# Minibinder variants against a bacterial nucleotidyltransferase domain protein

The starting design was a 91-residue minibinder that set its third and fourth helices against a bacterial polymerase beta nucleotidyltransferase domain-containing protein. All structures and binding changes described here were predicted by computation, and none was measured.

Target sequence: MKYPTNITNLKDFLELFFKEKNKKVKIILFGSRARNSNTKHSDIDIAIISKEDISEEIVILKELLENSLLPQKVDIINFSKAPDSLKEEILKEGKVWIDLTK

Starting binder: SIKDRIRRVRDRAPLAVQRDLAERLLVQAERLERLARNPDYKKMAEVRKEIRKAYSGARDGRDRSRDGRERASYEAILSVADDLYDILLAI

In silico complex, binder last:
Amino acid sequence: MKYPTNITNLKDFLELFFKEKNKKVKIILFGSRARNSNTKHSDIDIAIISKEDISEEIVILKELLENSLLPQKVDIINFSKAPDSLKEEILKEGKVWIDLTK
Amino acid sequence: SIKDRIRRVRDRAPLAVQRDLAERLLVQAERLERLARNPDYKKMAEVRKEIRKAYSGARDGRDRSRDGRERASYEAILSVADDLYDILLAI
């Protein structure tokens, strides 16, 4: 699996990662990038929604991204574990970026 | 050269913390020169982490600073870090 170097191939990386793990997920962009108030190197804030337990996959994913050449920090929220106020924010402001539930 | 620009940013910086950030970026610029001749993905990932640390430190310092000269120096450091990222990814 080719490690990401930019936000475009990060999207491809995430799709392949969850397909290979056979996990049905929806990935939501939120924060400055969802609001279009980001700069080039702003963090990439994502929330991952699944009916399945993806806790192990998220740990693995964080390690893979930390060892990549991607300049931006990727902040990953497991949606099912998030506080209710954060869930509301994500659903209100977030944009569906990847949908592997279909 | 990118190293000459970093040295000027370091030498003109009004704060010790800014001079330290620029010096750390200079070390990474020297590592990038060696990596351009002999690429090593693990070492490149290490350089990326160090650039990100310096970038974050400069961004945080800029956001807290109210002095125009200090802010201009932080902006120069951020610009250097951006260019070092581009150099790294071009290897």

The site consisted mostly of loops. From binder helix 3, Y41, M44 and R48 gathered around target L69, with Y41 also reaching target Y3 and R48 hydrogen bonding to the backbone of target E66 and S68. Binder K49 lay against target E66, binder R52 formed a salt bridge with it, and binder Y55 rested on target H41. From helix 4, D82 hydrogen bonded to target H41, Y85 covered target H41 and P71, D86 paired with target K40, and L89 met target T5 and P71. Each mutant was compared with the parent sequence, meaning the best design up to that point.

1. With K49S, the predicted affinity for the target rose sharply. The lysine on helix 3 had only leaned on target E66, whereas serine hydrogen bonded to it. Binder R48 also gained a salt bridge to E66 and a hydrogen bond to the backbone of target L70, suggesting that the smaller neighbour gave it room to settle. This mutant became the parent sequence.

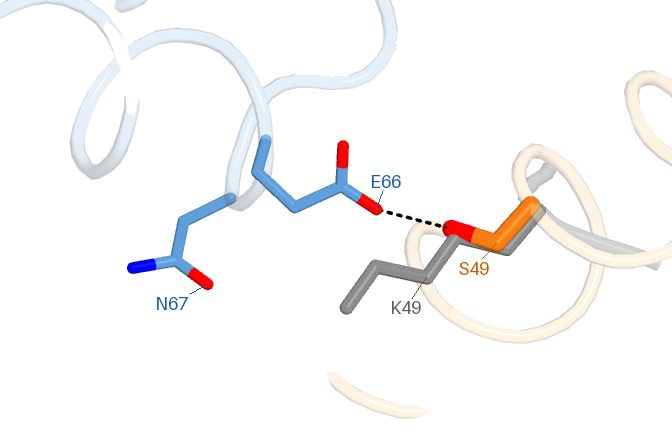
K49S beside target E66 and N67, with the old side chain in gray, the new one in orange and target residues in blue. Dashes in these pictures mark polar contacts in a single prediction; a bond that most other predictions lack is treated as absent in the text.

2. M44V greatly weakened the modelled affinity. Methionine had reached from helix 3 to target L69, and with valine the binder could not be placed reliably. A short, branched side chain may have been unable to span that distance.

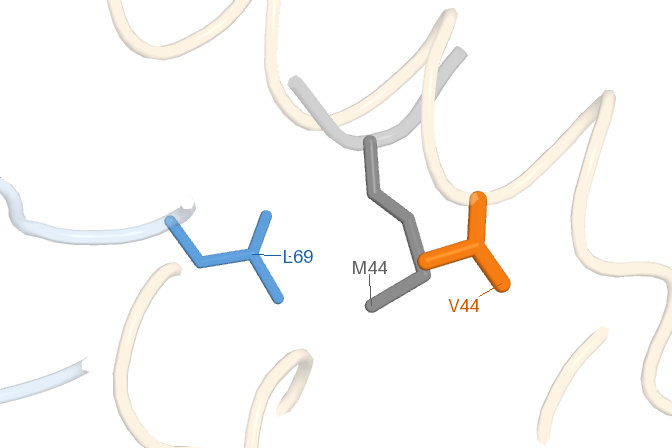
M44V with target L69.

3. After R48K, the computed affinity was much lower. Lysine kept the hydrogen bonds to the backbone of target E66 and S68 but lost the one to L70 and the E66 salt bridge, while binder L89 came away from target P71. In this setting, arginine's broad guanidinium group apparently served more partners than a single amine could.

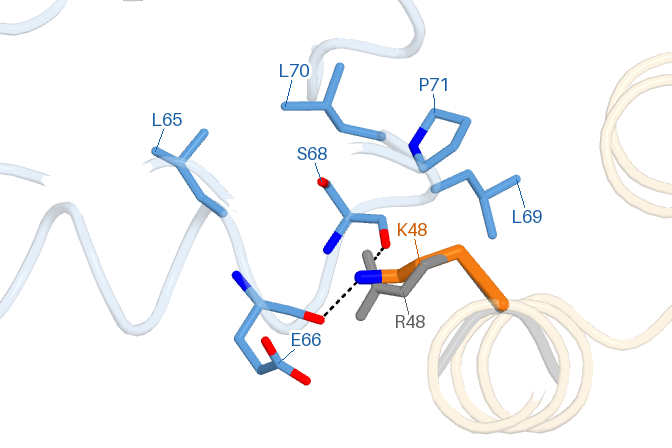
R48K against the target stretch from L65 to P71.

4. The short version for Y41I was much worse predicted binding. The tyrosine on helix 3 had lain across target Y3 and L69, while isoleucine only grazed L69. Hydrophobicity alone seemed insufficient without the reach and flat face of the ring.

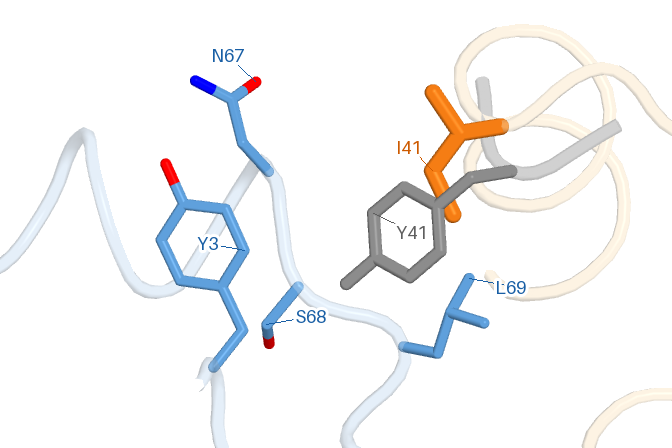
Y41I with target Y3, N67, S68 and L69.

5. Y85F in the binder strengthened predicted binding. Both rings sat against target H41 and P71 from helix 4, so the contacts did not explain the gain. One possibility is that phenylalanine avoided the cost of partly burying a hydroxyl that had no partner. Y85F joined K49S in the parent sequence.

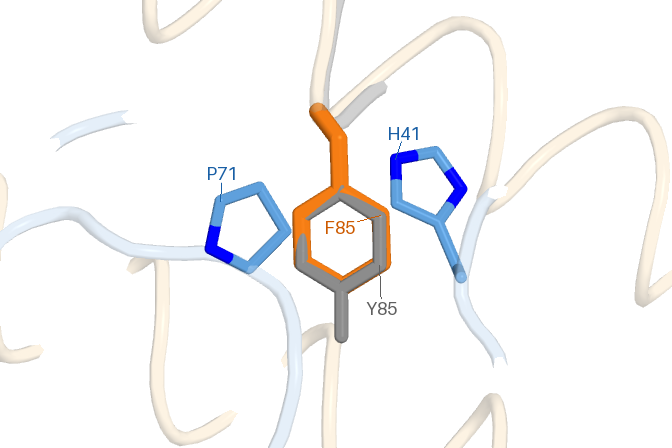
Y85F with target H41 and P71.

6. With R48P/L89M, the expected affinity fell steeply. Binder R48 had bonded to the target backbone at E66, S68 and L70, and binder L89 had touched target T5, L69 and P71. The mutant had no dependable placement. Proline cannot supply those bonds and may have distorted helix 3, although its effect could not be separated from that of L89M.

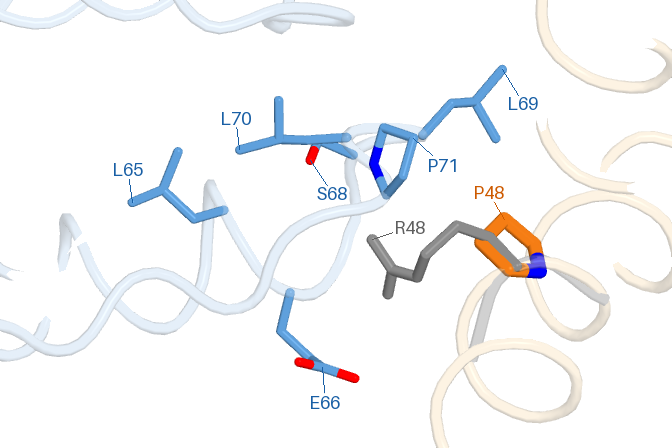
R48P near target E66 and S68 to P71, with the mutant laid onto the earlier design's pose.

7. R48M weakened the predicted affinity by a wide margin. Methionine preserved the packing against target L69, L70 and P71 but made none of arginine's polar bonds. Nearby, binder R52 traded target Q72 and K73 for P71, binder A45 met target N67, and binder L89 left target L69. The exposed backbone carbonyls of this target segment probably needed a hydrogen bond donor.

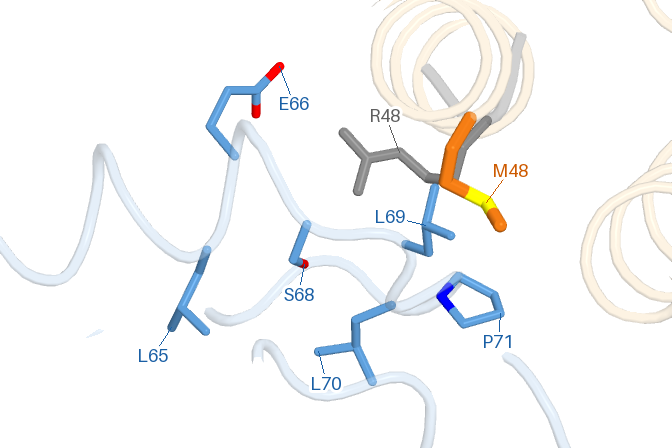
R48M alongside target E66, S68, L69, L70 and P71.

8. After M44V/R48S, the modelled affinity was far lower. Both original side chains had contacted target L69, and shortening them left the binding arrangement uncertain. Serine was probably too short to reach the target backbone, but M44V had already been costly alone, so serine's share was unknown.

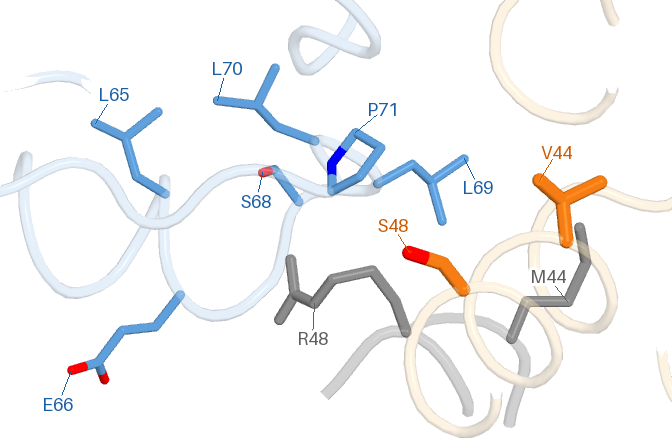
M44V/R48S with target E66 and S68 to P71.

9. For Y55L, the prediction in brief was worse binding. Leucine on helix 3 still touched target H41, as tyrosine had, but binder R59 lost its salt bridge to target D43. The ring may have helped position that arginine, one helical turn away.

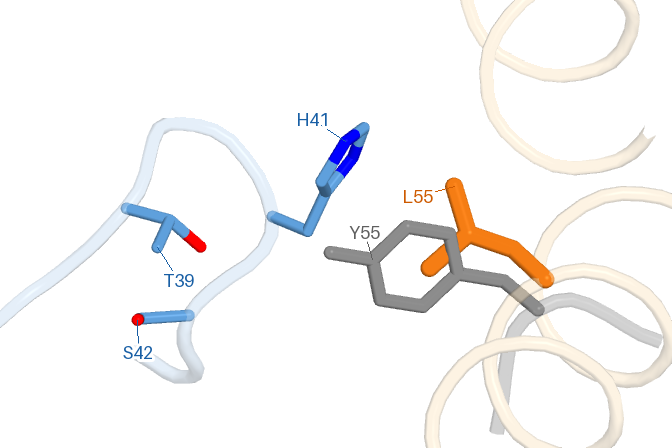
Y55L with target T39, H41 and S42.

10. R52V/L89Q in the binder severely weakened computed binding. Binder R52 had paired with target E66, bonded to the backbone of L70, P71 and Q72, and rested on K73, while binder L89 had covered target T5, L69 and P71. No trustworthy complex emerged. Removing the charge at 52, adding polarity at 89, or both could have been responsible.

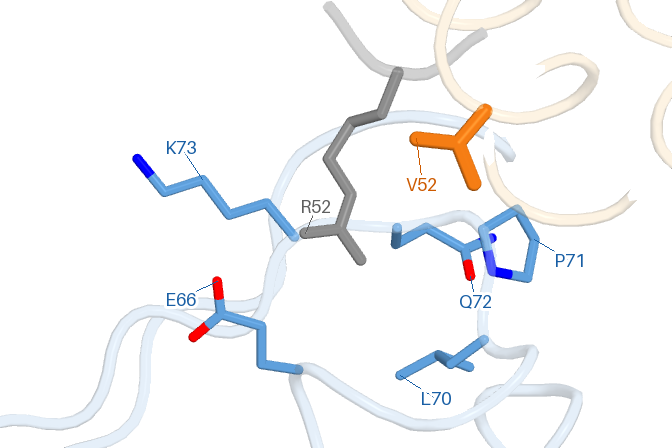
R52V with target E66 and L70 to K73.

11. With D86L, the predicted affinity dropped heavily. The aspartate on helix 4 had formed a salt bridge with target K40, and the mutant's position on the target was unresolved. Leucine offered the lysine no countercharge, which suggested that this ion pair mattered.

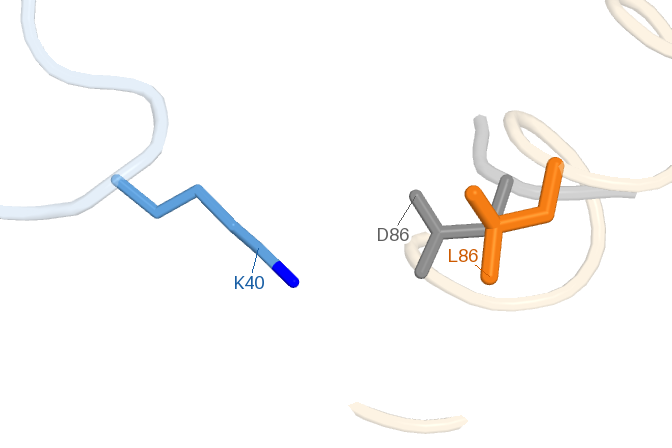
D86L with target K40.

12. M44W/F85S greatly reduced the expected affinity. Binder M44 had lain against target L69 and binder F85 against target H41 and P71, and the mutant gave no convincing fit. Tryptophan may have crowded the first patch and serine left the second uncovered, but neither was tested alone.

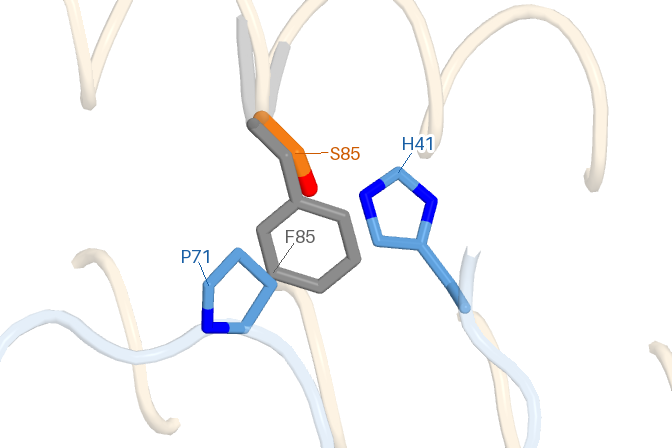
F85S near target H41 and P71, with the mutant superimposed on the earlier design's pose.

13. After F85I, the computed affinity was much lower. With the ring over target H41 and P71 gone, the binder could not be located with confidence. Histidine and proline both stack well against aromatic faces, which could explain why tyrosine and phenylalanine each outperformed a branched aliphatic residue.

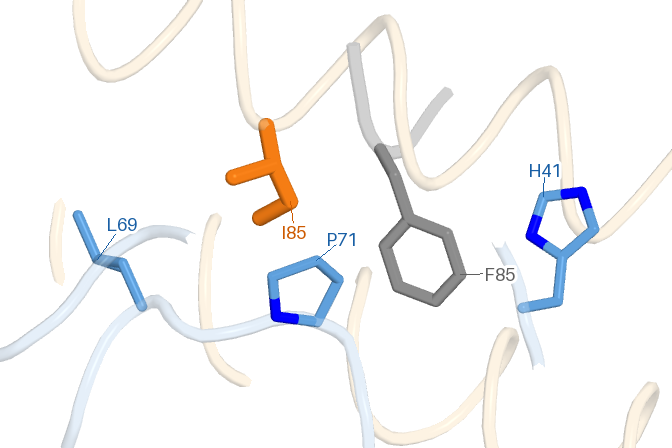
F85I with target H41, L69 and P71.

14. The short version for A45V/R48K was better predicted binding. Alanine on helix 3 had only brushed target N67, S68 and L69, whereas valine packed against N67 and L69. Lysine kept the backbone bonds to target E66 and S68 but gave up the salt bridge, and both it and binder R52 lost their bonds to target L70. Since R48K alone had been costly in an earlier parent sequence, valine probably supplied the gain or made lysine a better fit. Both substitutions were carried forward.

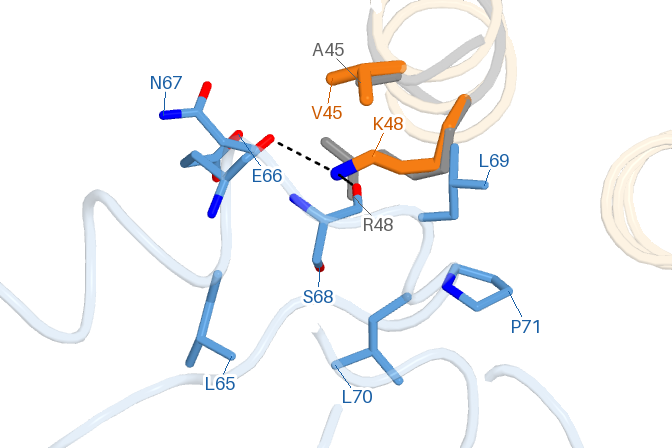
A45V/R48K against target residues L65 to P71.

15. Y55R/L89E in the binder weakened modelled binding substantially. Arginine stayed on target H41. Glutamate kept target P71 and exchanged the contacts with T5 and L69 for a salt bridge to K40 and a hydrogen bond to H41. Binder D82 lost its own bond to H41, while binder R52 regained target L70. The new polar bonds may not have repaid the lost packing, though Y55R could also have contributed.

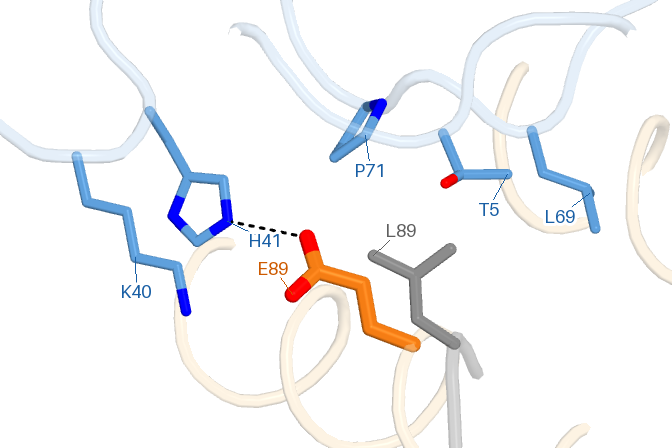
L89E with target T5, K40, H41, L69 and P71.

16. With M44L/K48W, the predicted affinity fell a long way. The original residues had both engaged target L69, but the binder now adopted a different pose, with W48 against target F79, S80 and K87 and L44 just skimming target L91. Tryptophan may have been too bulky for lysine's place beside the loop, although the pair was only assessed together.

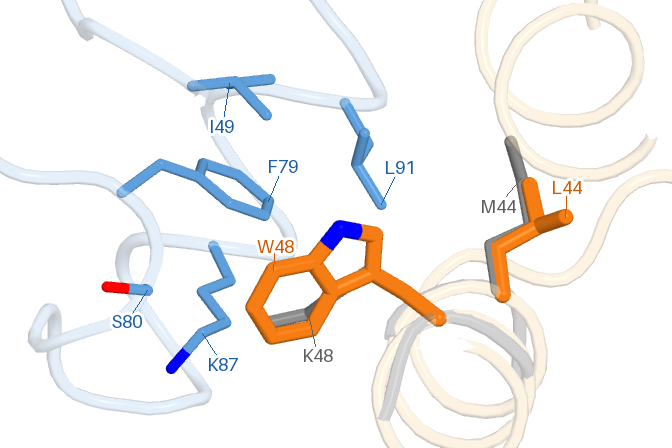
M44L/K48W near target F79, S80, K87 and L91, with the old binder laid onto the new pose.

17. Y41H/L89G strongly reduced the computed affinity. Histidine retained tyrosine's contact with target L69 and its bond to the N67 backbone but no longer reached target Y3. Glycine made no lasting contact where leucine had met target T5, L69 and P71, and binder K48 slipped off target L70. Lost packing at either position could have contributed, as could glycine's tendency to loosen a helix.

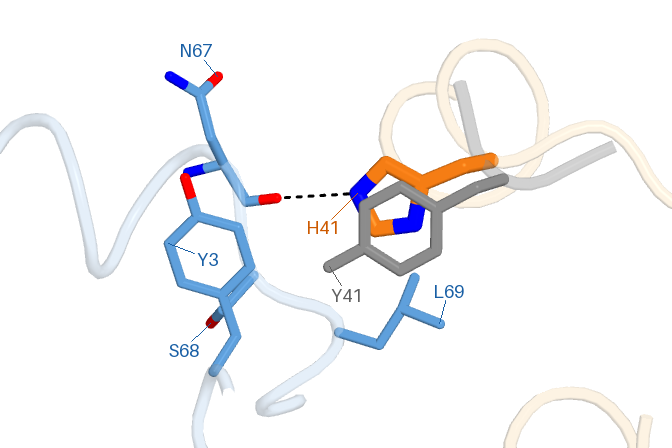
Y41H with target Y3, N67, S68 and L69.

The best design overall was mutant 14, which carried A45V/R48K/K49S/Y85F relative to the start. It was predicted to bind far better than the starting design, and its interface was modelled with confidence.

Final binder: SIKDRIRRVRDRAPLAVQRDLAERLLVQAERLERLARNPDYKKMVEVKSEIRKAYSGARDGRDRSRDGRERASYEAILSVADDLFDILLAI

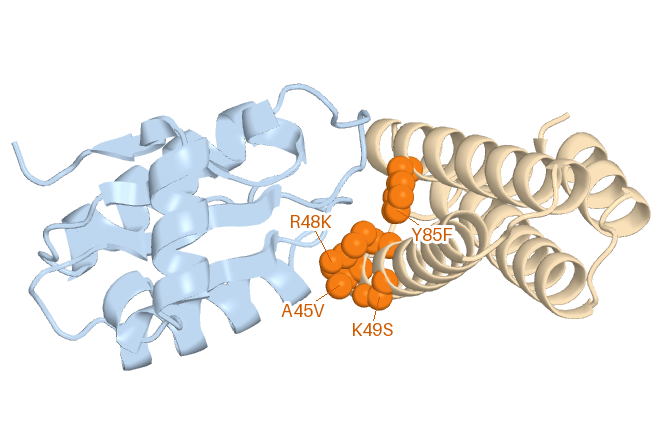
The whole final complex, with the target in pale blue, the binder in pale orange and the side chains that differ from the start as orange spheres.

The predictions favored a binder that enclosed target L69 and P71 in nonpolar side chains: tyrosine at 41, methionine at 44, valine at 45, phenylalanine at 85 and leucine at 89. The evidence for 45 and 89 came only from paired substitutions. At binder position 48 they favored a long, positively charged donor to the backbone of target E66 and S68, either arginine or, when accompanied by V45, lysine. Serine was preferred to lysine at 49, and tyrosine to leucine at 55 beside target H41. Around this core, binder R52, R59 and D86 formed salt bridges with target E66, D43 and K40 respectively, and binder D82 hydrogen bonded to target H41.

The predictions disfavored aliphatic replacements for the rings at 41, 55 and 85, valine at 44, and nonpolar residues at 48 or 86. They also argued against counting on new polar bonds to make up for lost packing around target L69.